# Side-chain changes at the interface of a nanobody with a Streptomyces acyl carrier protein

Target, an acyl carrier protein from Streptomyces: MTDQAVEEFGTESLVGILQELFGFPADVLAPTTTLDELGLDSLALLEMGAFLQERTGVEVGSRLGEISRSAPLDQVARTVAAALAR

Starting binder, a nanobody (VHH): DVQLVESGGGLVQPGGSLRLSCAASGFISSTDIMGWFRQAPGKEREFIGAILWSGGVTYYADSEQGRFTISRDNSKNTLYLQMNSLRPEDTAVYYCAKKDISRPHRGYGYDFYYWGQGTLVTVSS

Folding the sequences together gives this model.
């Protein structure tokens, strides 16, 4: 893992993860889209945490558990970025 | 390859408690997810909850009512399900499962790749 990957996490990075893990087409993944609108639940958040830990080496799952499922993707991305920067 | 073997099922009275174990033989990666599912007769398989193997972060189904607790023991390669305040509607075959996060899947939650044989829990007076 590189420090570069954890320092540059943004909404585009999150969109890529959602596409890779769950197969969402890009046209439904806008910065204002919420996790609820995508039908993502607690298991999906766990899977995202595991995926990020595999790629970055940073445990972020506990921070993902704190995110409201009504939060838009740009806010989710900021939360993930903050967790990765620690 | 991993093999998963559940144990601890049996007959218990309503209000009772039971702890299920799932012993894994083989490698479990720190980013693997292990989960518990159950299937009552004539019903679809139901997700109970899961744990990220490293760090022990747990998630439970939105329908979970706080009676069940998932934990693991890394030194024994074993996943646990503690069930309290059991009710007749908890009667089911309980399965443990493992997902490698790097494996392709068509959606989240239900595409666990490795499954145990199941252990029967019967809650009856």
């Amino acid at each position: 893992m590189t420090d570069q990957a954890v320092e540059e996490f943004g909404t585009e990075s999150l969109v890529g993860i959602l596409q890779e893990l769950f197969g969402f087409p890009a046209d439904v993944l806008a910065p204002t889209t919420t996790l609820d609108e995508l039908g993502l639940d607690s298991l999906a958040l766990l899977e995202m945490g595991a995926f990020l830990q595999e790629r970055t080496g940073v445990e972020v799952g506990s921070r993902l558990g704190e995110i409201s499922r009504s939060a838009p993707l740009d806010q989710v991305a900021r939360t993930v970025a903050a967790a990765l920067a620690r | 390859d991993v093999q998963l073997v559940e144990s601890g099922g049996g007959l218990v009275q309503p209000g009772g408690s039971l702890r299920l174990s799932c012993a894994a033989s083989g490698f479990i990666s720190s980013t693997d997810i292990m989960g518990w599912f159950r299937q009552a007769p004539g019903k679809e398989r139901e997700f109970i909850g899961a744990i990220l193997w490293s760090g022990g972060v747990t998630y439970y189904a939105d329908s979970e009512q706080g009676r069940f607790t998932i934990s693991r023991d890394n030194s024994k390669n074993t996943l646990y399900l503690q069930m309290n305040s059991l009710r007749p509607e908890d009667t089911a075959v309980y399965y443990c499962a493992k997902k490698d996060i790097s494996r392709p899947h068509r959606g989240y939650g239900y595409d666990f790749y490795y499954w145990g044989q199941g252990t029967l829990v019967t809650v009856s007076s």

The site centered on a helical stretch of the target from S42 to E54, where nonpolar L43, L46, A50 and F51 lay among acidic E47 and E54. In the starting model, the binder's CDR1 rested on this helix, CDR2 extended toward target G61 and G65, and CDR3 reached target L21 and F22.

All structures were predicted, and every binding outcome was computed from them rather than measured. Residues are numbered sequentially along each chain, not by an antibody scheme. Each candidate was made by changing the best binder so far, called the baseline.

## CDR2 and CDR3 around the central helix

The first candidate carried H105T in CDR3, where the histidine had only grazed target L21. Grafting this change onto the baseline left its predicted grip about the same. The threonine formed a hydrogen bond to the backbone of target L21, but a bond at the rim may gain little over one to water. The change was not kept.

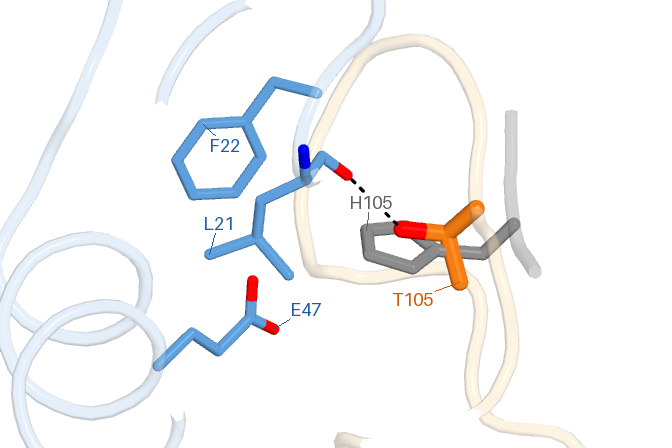
H105T near target L21, F22 and E47, with the old side chain in gray, the new one in orange and target residues in blue. Here and below, any dashes link polar atoms that lie close in one sampled model; only those that persist from model to model count as bonds in the text.

The next candidate combined V57L, S102R and D111N. Binder V57 in CDR2 had rested on target G61, while S102 and D111 in CDR3 had no consistent partners. This binder was predicted to bind more avidly and became the baseline, with all three changes carried forward. The longer leucine reached target L46 and S62 as well as G61, the arginine lay against target E54, and the asparagine stayed out of contact. Binder S54 lost its hydrogen bond to target Q53. Fuller nonpolar packing and a positive charge beside an acidic residue may both have helped, although this candidate could not separate them.

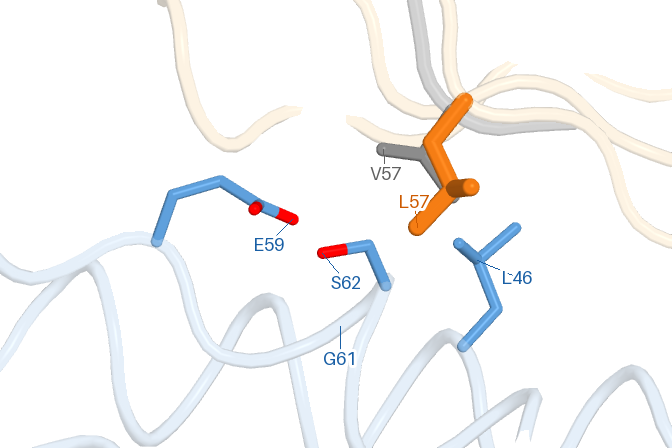
V57L with target L46, E59, G61 and S62.

I51F and K99Y were tested together. Binder I51 had brushed target L46, and binder K99 had formed a salt bridge with target E47. When the pair was modeled, the stability of the complex was essentially unaffected, and the baseline stood. The phenylalanine remained marginal, while the tyrosine leaned on target E47 and hydrogen-bonded to it. Binder S54 regained its bond to target Q53, but binder Y59 lost its bond to target G61 and binder I101 its contact with target E47. The salt bridge thus appeared replaceable.

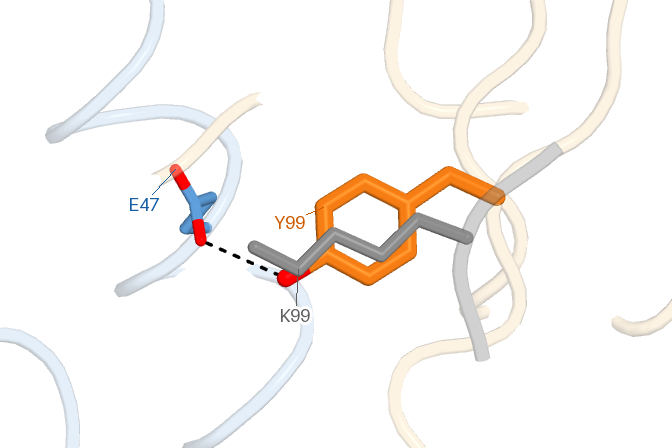
K99Y beside target E47.

Y59D, I101N and Y110R came next. Binder Y59 had covered target S42, L45 and L46 and bonded to the backbone of target G61 and G65. Binder I101 had sat among target L21, E47, A50 and F51, and binder Y110 had bonded to target D41 while touching L43. With these changes, binding was expected to fall far below the baseline. No reliable binding pose emerged, so new contacts could not be read. Placing polar or charged groups against several nonpolar surfaces was a plausible cause.

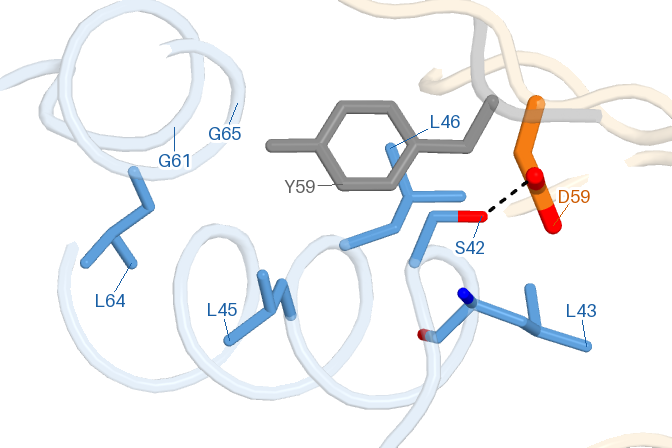
Y59D with target residues including S42, L45, L46, G61 and G65.

Another candidate carried L52D, R102K and G107N. The leucine had contacted target A50, the arginine had contacted target E54, and the glycine had skimmed target F22 and G23. Predicted affinity worsened greatly, and again the binder could not be placed with confidence. An aspartate facing a nonpolar spot on an acidic helix would probably be costly, but the other changes could also have contributed.

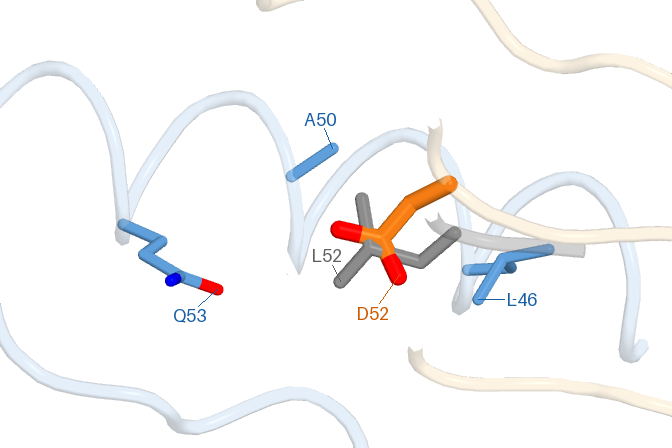
L52D near target L46, A50 and Q53.

## CDR3 at target L21 and F51

H105P replaced a histidine that lay against target L21 in this baseline. Introducing it left the predicted grip about level, and it was not retained. Proline kept the contact with target L21, and binder Y110 gained packing against target D41. As with threonine, the result suggested that the histidine ring contributed little.

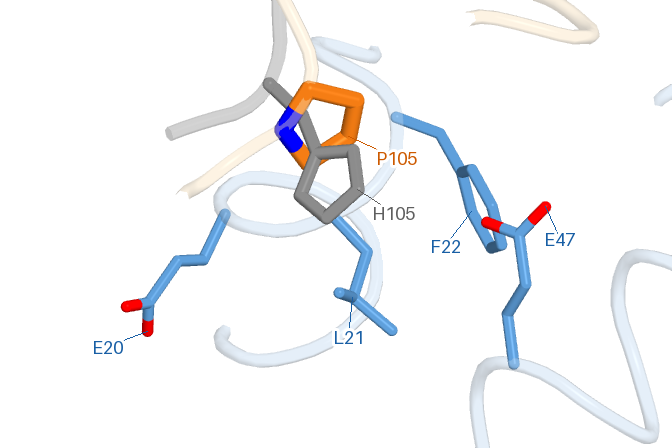
H105P with target E20, L21, F22 and E47.

I101Y exchanged the isoleucine lodged among target L21, E47, A50 and F51 for an aromatic residue. This binder was predicted to bind less avidly than the baseline. Its pose was uncertain, so the explanation remained tentative: the larger, flat ring may not have fitted a space that suited a compact, branched side chain.

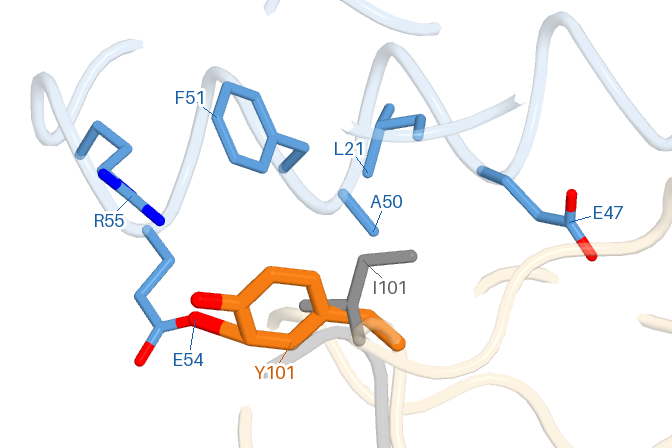
I101Y among target L21, E47, A50, F51, E54 and R55.

I101Y was then paired with Y108I, which replaced a tyrosine resting on target loop residue F24. When both were modeled, the complex was destabilized relative to the baseline. No dependable pose was obtained, and a smaller residue at binder position 108 apparently did not make up for tyrosine at 101.

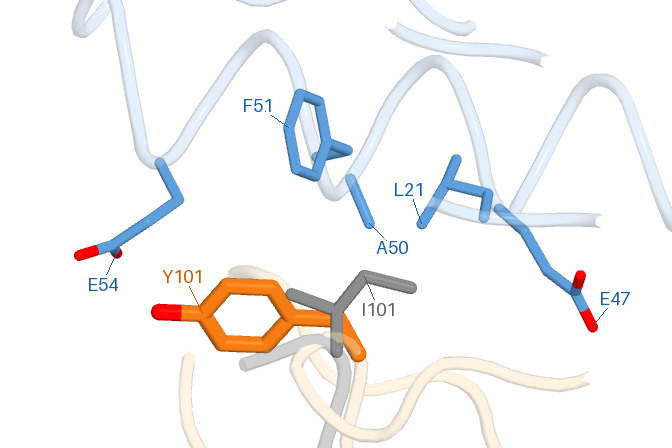
I101Y in the paired candidate, with target L21, E47, A50, F51 and E54.

## The CDR2 edge and the body of CDR3

Y59Q altered the tyrosine that spanned target S42, L45 and L46 and hydrogen-bonded to the backbone of target G61 and G65. For this variant, binding was expected to increase, and it became the baseline. Glutamine touched only target S42 and L46 and made none of those backbone bonds, so the contacts did not explain the gain. A slimmer, more flexible side chain may have let the rest of the binder settle better.

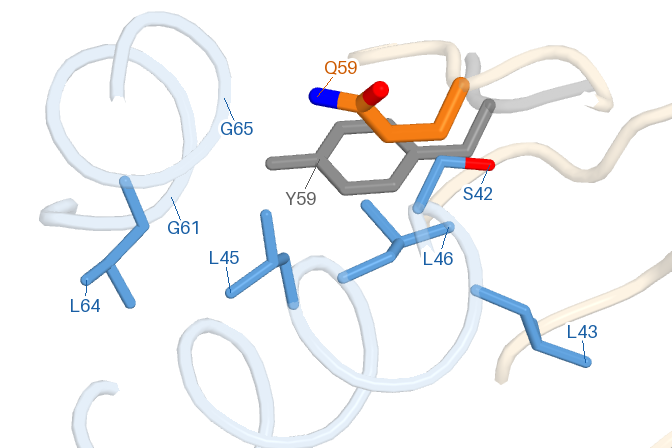
Y59Q with target residues including S42, L45, L46, G61 and G65.

I51M, L57S and I101R were introduced together. Binder I51 had been just within reach of target L46, and binder L57 had covered target L46, G61 and S62. Binder I101 had contacted target L21, E47, A50, F51 and E54. Computed affinity dropped sharply. The methionine stayed peripheral, the serine retained only target G61, and the arginine retained only target E54, with which it formed a salt bridge. Binder T31 lost its hydrogen bond to that glutamate, and binder R102 its packing against it. The new charge pair probably could not repay the lost nonpolar contacts, and it may have displaced existing partners.

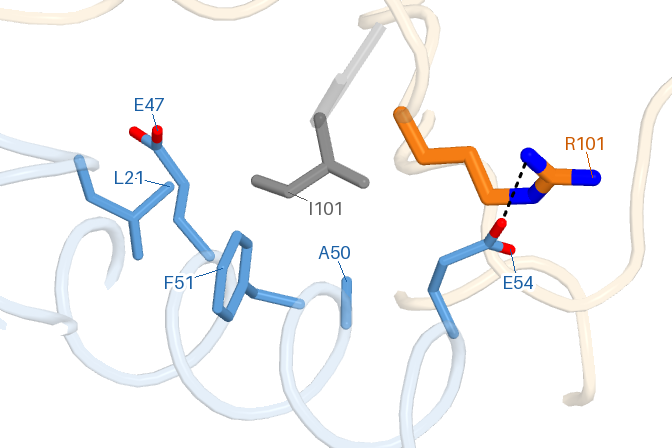
I101R with target L21, E47, A50, F51 and E54.

Y113H changed a residue near the end of CDR3 that had no persistent contact with the target. Grafting it onto the baseline improved the predicted grip, and it was carried forward. The histidine also made no lasting contact, leaving the gain without a direct explanation. An effect on the shape of the loop was one possibility.

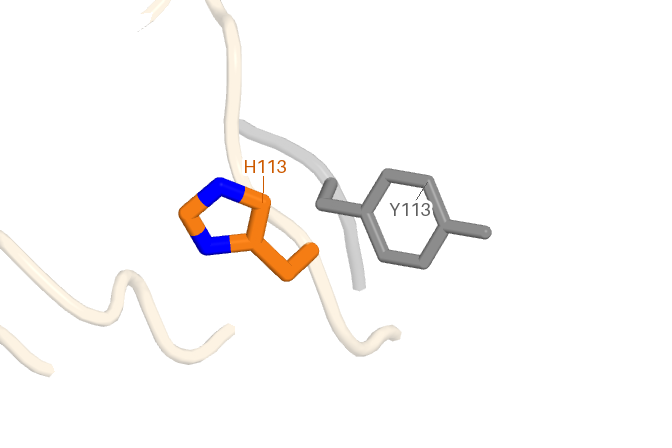
Y113H, with no target residue close enough to be drawn.

Q59Y restored the original tyrosine in place of the glutamine touching target S42 and L46. The resulting binder was expected to bind less avidly than the baseline. Tyrosine recovered the backbone bonds to target G61 and G65 and added packing against target L45 and G65, while binder Y108 shifted from target F24 to L40. Glutamine was therefore preferred in both directions of the exchange, a reminder that more contacts need not mean better predicted binding.

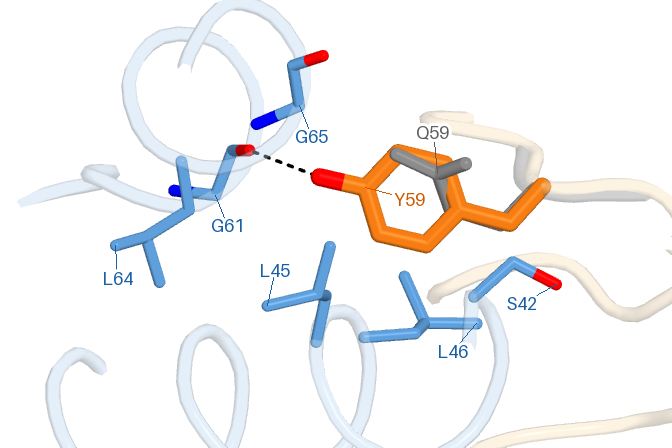
Q59Y with target S42, L45, L46, G61, L64 and G65.

## CDR3 between target F22 and E54

H105P was revisited on the current baseline, where the histidine lightly touched target L21 and F22. The modeled complex was about as stable as before, and the baseline was unchanged. Proline made the same faint contacts, consistent with a tolerant position at the rim.

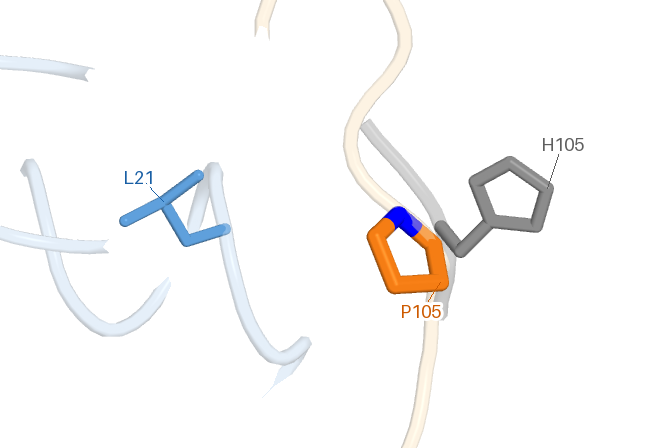
H105P beside target L21.

I101L was combined with H105G. The isoleucine had packed against target E47, A50 and F51, and the histidine had grazed target L21 and F22. With this pair in place, binding was expected to decrease greatly. Leucine held target E47 and A50 but lost F51, and glycine had no stable contact. The branching of isoleucine may have mattered for reaching the aromatic ring, although glycine could also have made the loop too flexible.

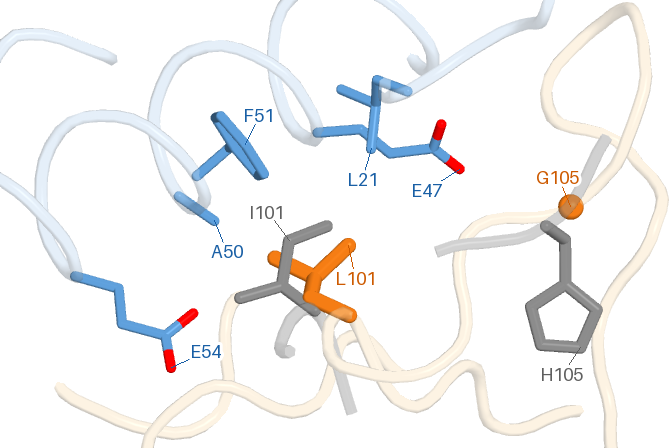
I101L and H105G with target L21, E47, A50, F51 and E54.

The following candidate carried I33M, I101M and G107A. Binder I33 in CDR1 had lain on target L46, E47 and A50, and binder I101 on target E47, A50 and F51. Binder G107 had shared a backbone-to-backbone hydrogen bond with target F22. Predicted affinity was much worse. Binder M33 kept the same partners, whereas M101 exchanged target E47 for E54 and bonded through its backbone to target R55. The alanine lost the bond to target F22, and binder H105 gained contact with target E20. These shifts suggested a displaced CDR3, without identifying which change was responsible.

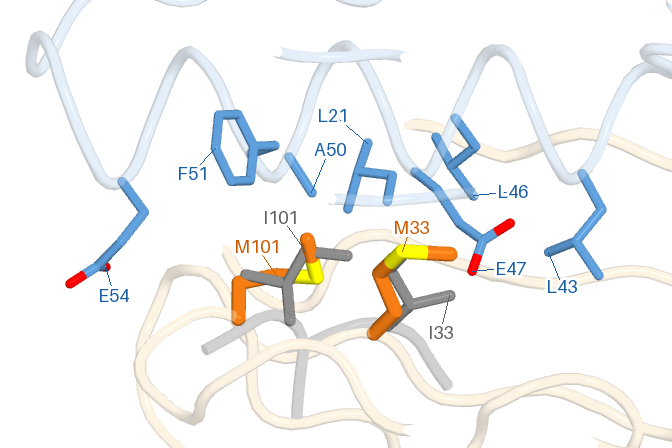
I101M and I33M with target L21, L43, L46, E47, A50, F51 and E54.

H105P and R106P placed consecutive prolines in CDR3. The histidine had brushed target L21 and F22, and the arginine target F22 and G23. Adding both left the predicted grip largely unchanged, and the candidate was set aside. Binder P105 skimmed target E20 and L21, binder P106 made no regular contact, and binder Y108 lost target F24. This part of the loop seemed to accept stiffening without benefiting from it.

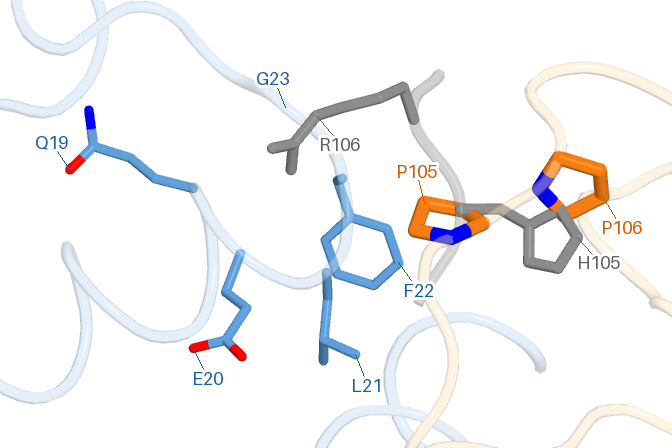
H105P and R106P near target Q19, E20, L21, F22 and G23.

K99V was next paired with H105P. The lysine had formed the salt bridge with target E47, while the histidine had only slight contact with target L21 and F22. This binder was predicted to bind more avidly, and both changes entered the baseline. Valine packed against target E47 without a charge pair, proline grazed target E20 and L21, and binder framework residue F37 gained contact with target L43. Because H105P alone had been neutral on the same baseline, K99V was the likely source of the gain, by itself or with the proline. A compact side chain may have allowed a closer approach and avoided the cost of stripping water from lysine.

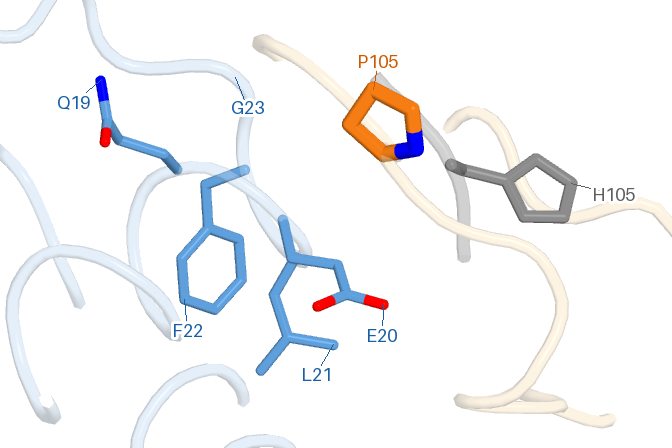
H105P with target Q19, E20, L21, F22 and G23.

## The two ends of the central helix

R102S returned the arginine lying against target E54 to the starting serine. When it was modeled, the complex was strongly destabilized. Serine still touched target E54, but binder V99 lost target E47 and binder P104 lost target L21. This single change isolated the value of the arginine, whose length and positive charge may have held CDR3 against the acidic surface.

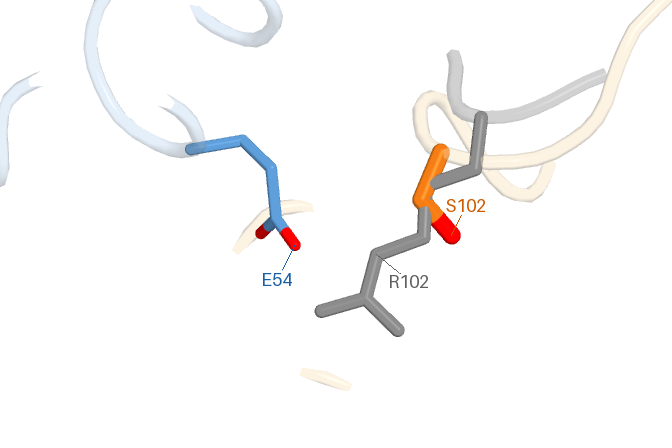
R102S beside target E54.

S54G, Q59R and Y110A were made together. Binder S54 had scarcely reached target Q53, and binder Q59 had rested on target S42 and L46. Binder Y110 had hydrogen-bonded to target D41 and packed against target L43. For this variant, binding was expected to fall well below the baseline, a large loss. The arginine kept the glutamine's partners and bonded to the backbone of target G61, but the glycine and alanine made no sustained contact. Binder F37, V99 and P104 also lost their packing against target L43, E47 and E20, respectively. Removal of the tyrosine was a plausible contributor, although it was never tested alone.

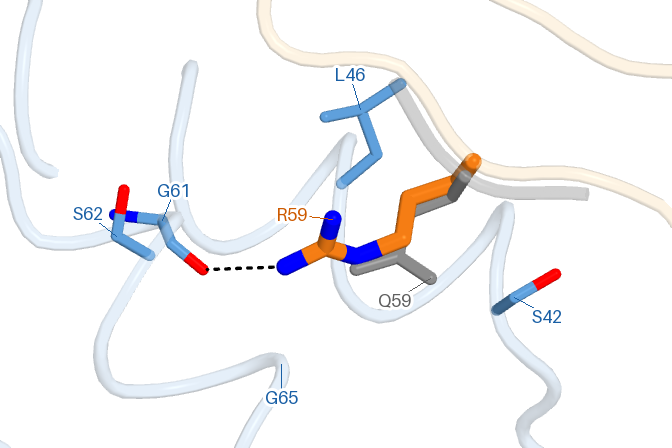
Q59R with target S42, L46, G61, S62 and G65.

## The whole interface

The best design was the baseline established by K99V and H105P. It carried V57L, Y59Q, K99V, S102R, H105P, D111N and Y113H, had a confidently modeled interface, and was predicted to bind far better than the starting nanobody.

Its sequence: DVQLVESGGGLVQPGGSLRLSCAASGFISSTDIMGWFRQAPGKEREFIGAILWSGGLTQYADSEQGRFTISRDNSKNTLYLQMNSLRPEDTAVYYCAKVDIRRPPRGYGYNFHYWGQGTLVTVSS

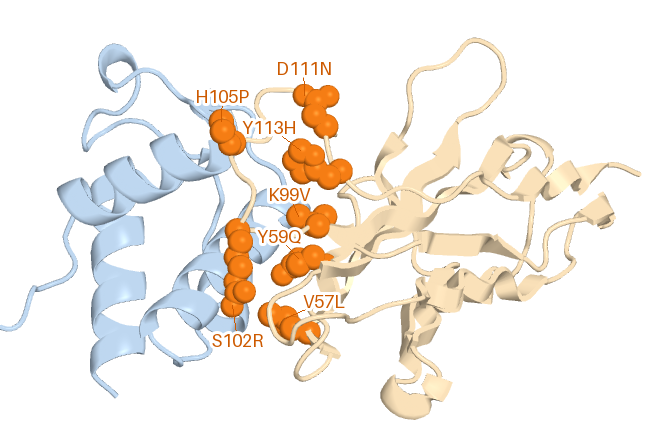
The whole final complex, with the target in pale blue, the binder in pale orange and side chains that differ from the start as orange spheres.

The predictions favored nonpolar coverage of the target's central helix. Binder I33, L52 and L57 covered the surface around target L46 and A50, while binder F37, F47, Y110 and F112 gathered around target L43. Binder I101 bridged target L21 and F51. Every candidate that replaced it fared worse, although only tyrosine was tested there alone. Polar contacts bordered this core: binder T31 and Y110 hydrogen-bonded to target E54 and D41, respectively, the backbone of binder Y60 bonded to target S42, and binder D62 formed a salt bridge with target R69.

Elsewhere on the binder, the models preferred arginine to serine at 102, glutamine to tyrosine at 59, histidine to tyrosine at 113 and, alongside P105, valine to lysine at 99. Position 105 tolerated histidine, threonine or proline. The predictions disfavored combinations that put polar or charged residues at 52, 57 or 101, or that removed Y110 or G107. They also argued against trading nonpolar packing for an extra salt bridge or hydrogen bond, even on this acidic target.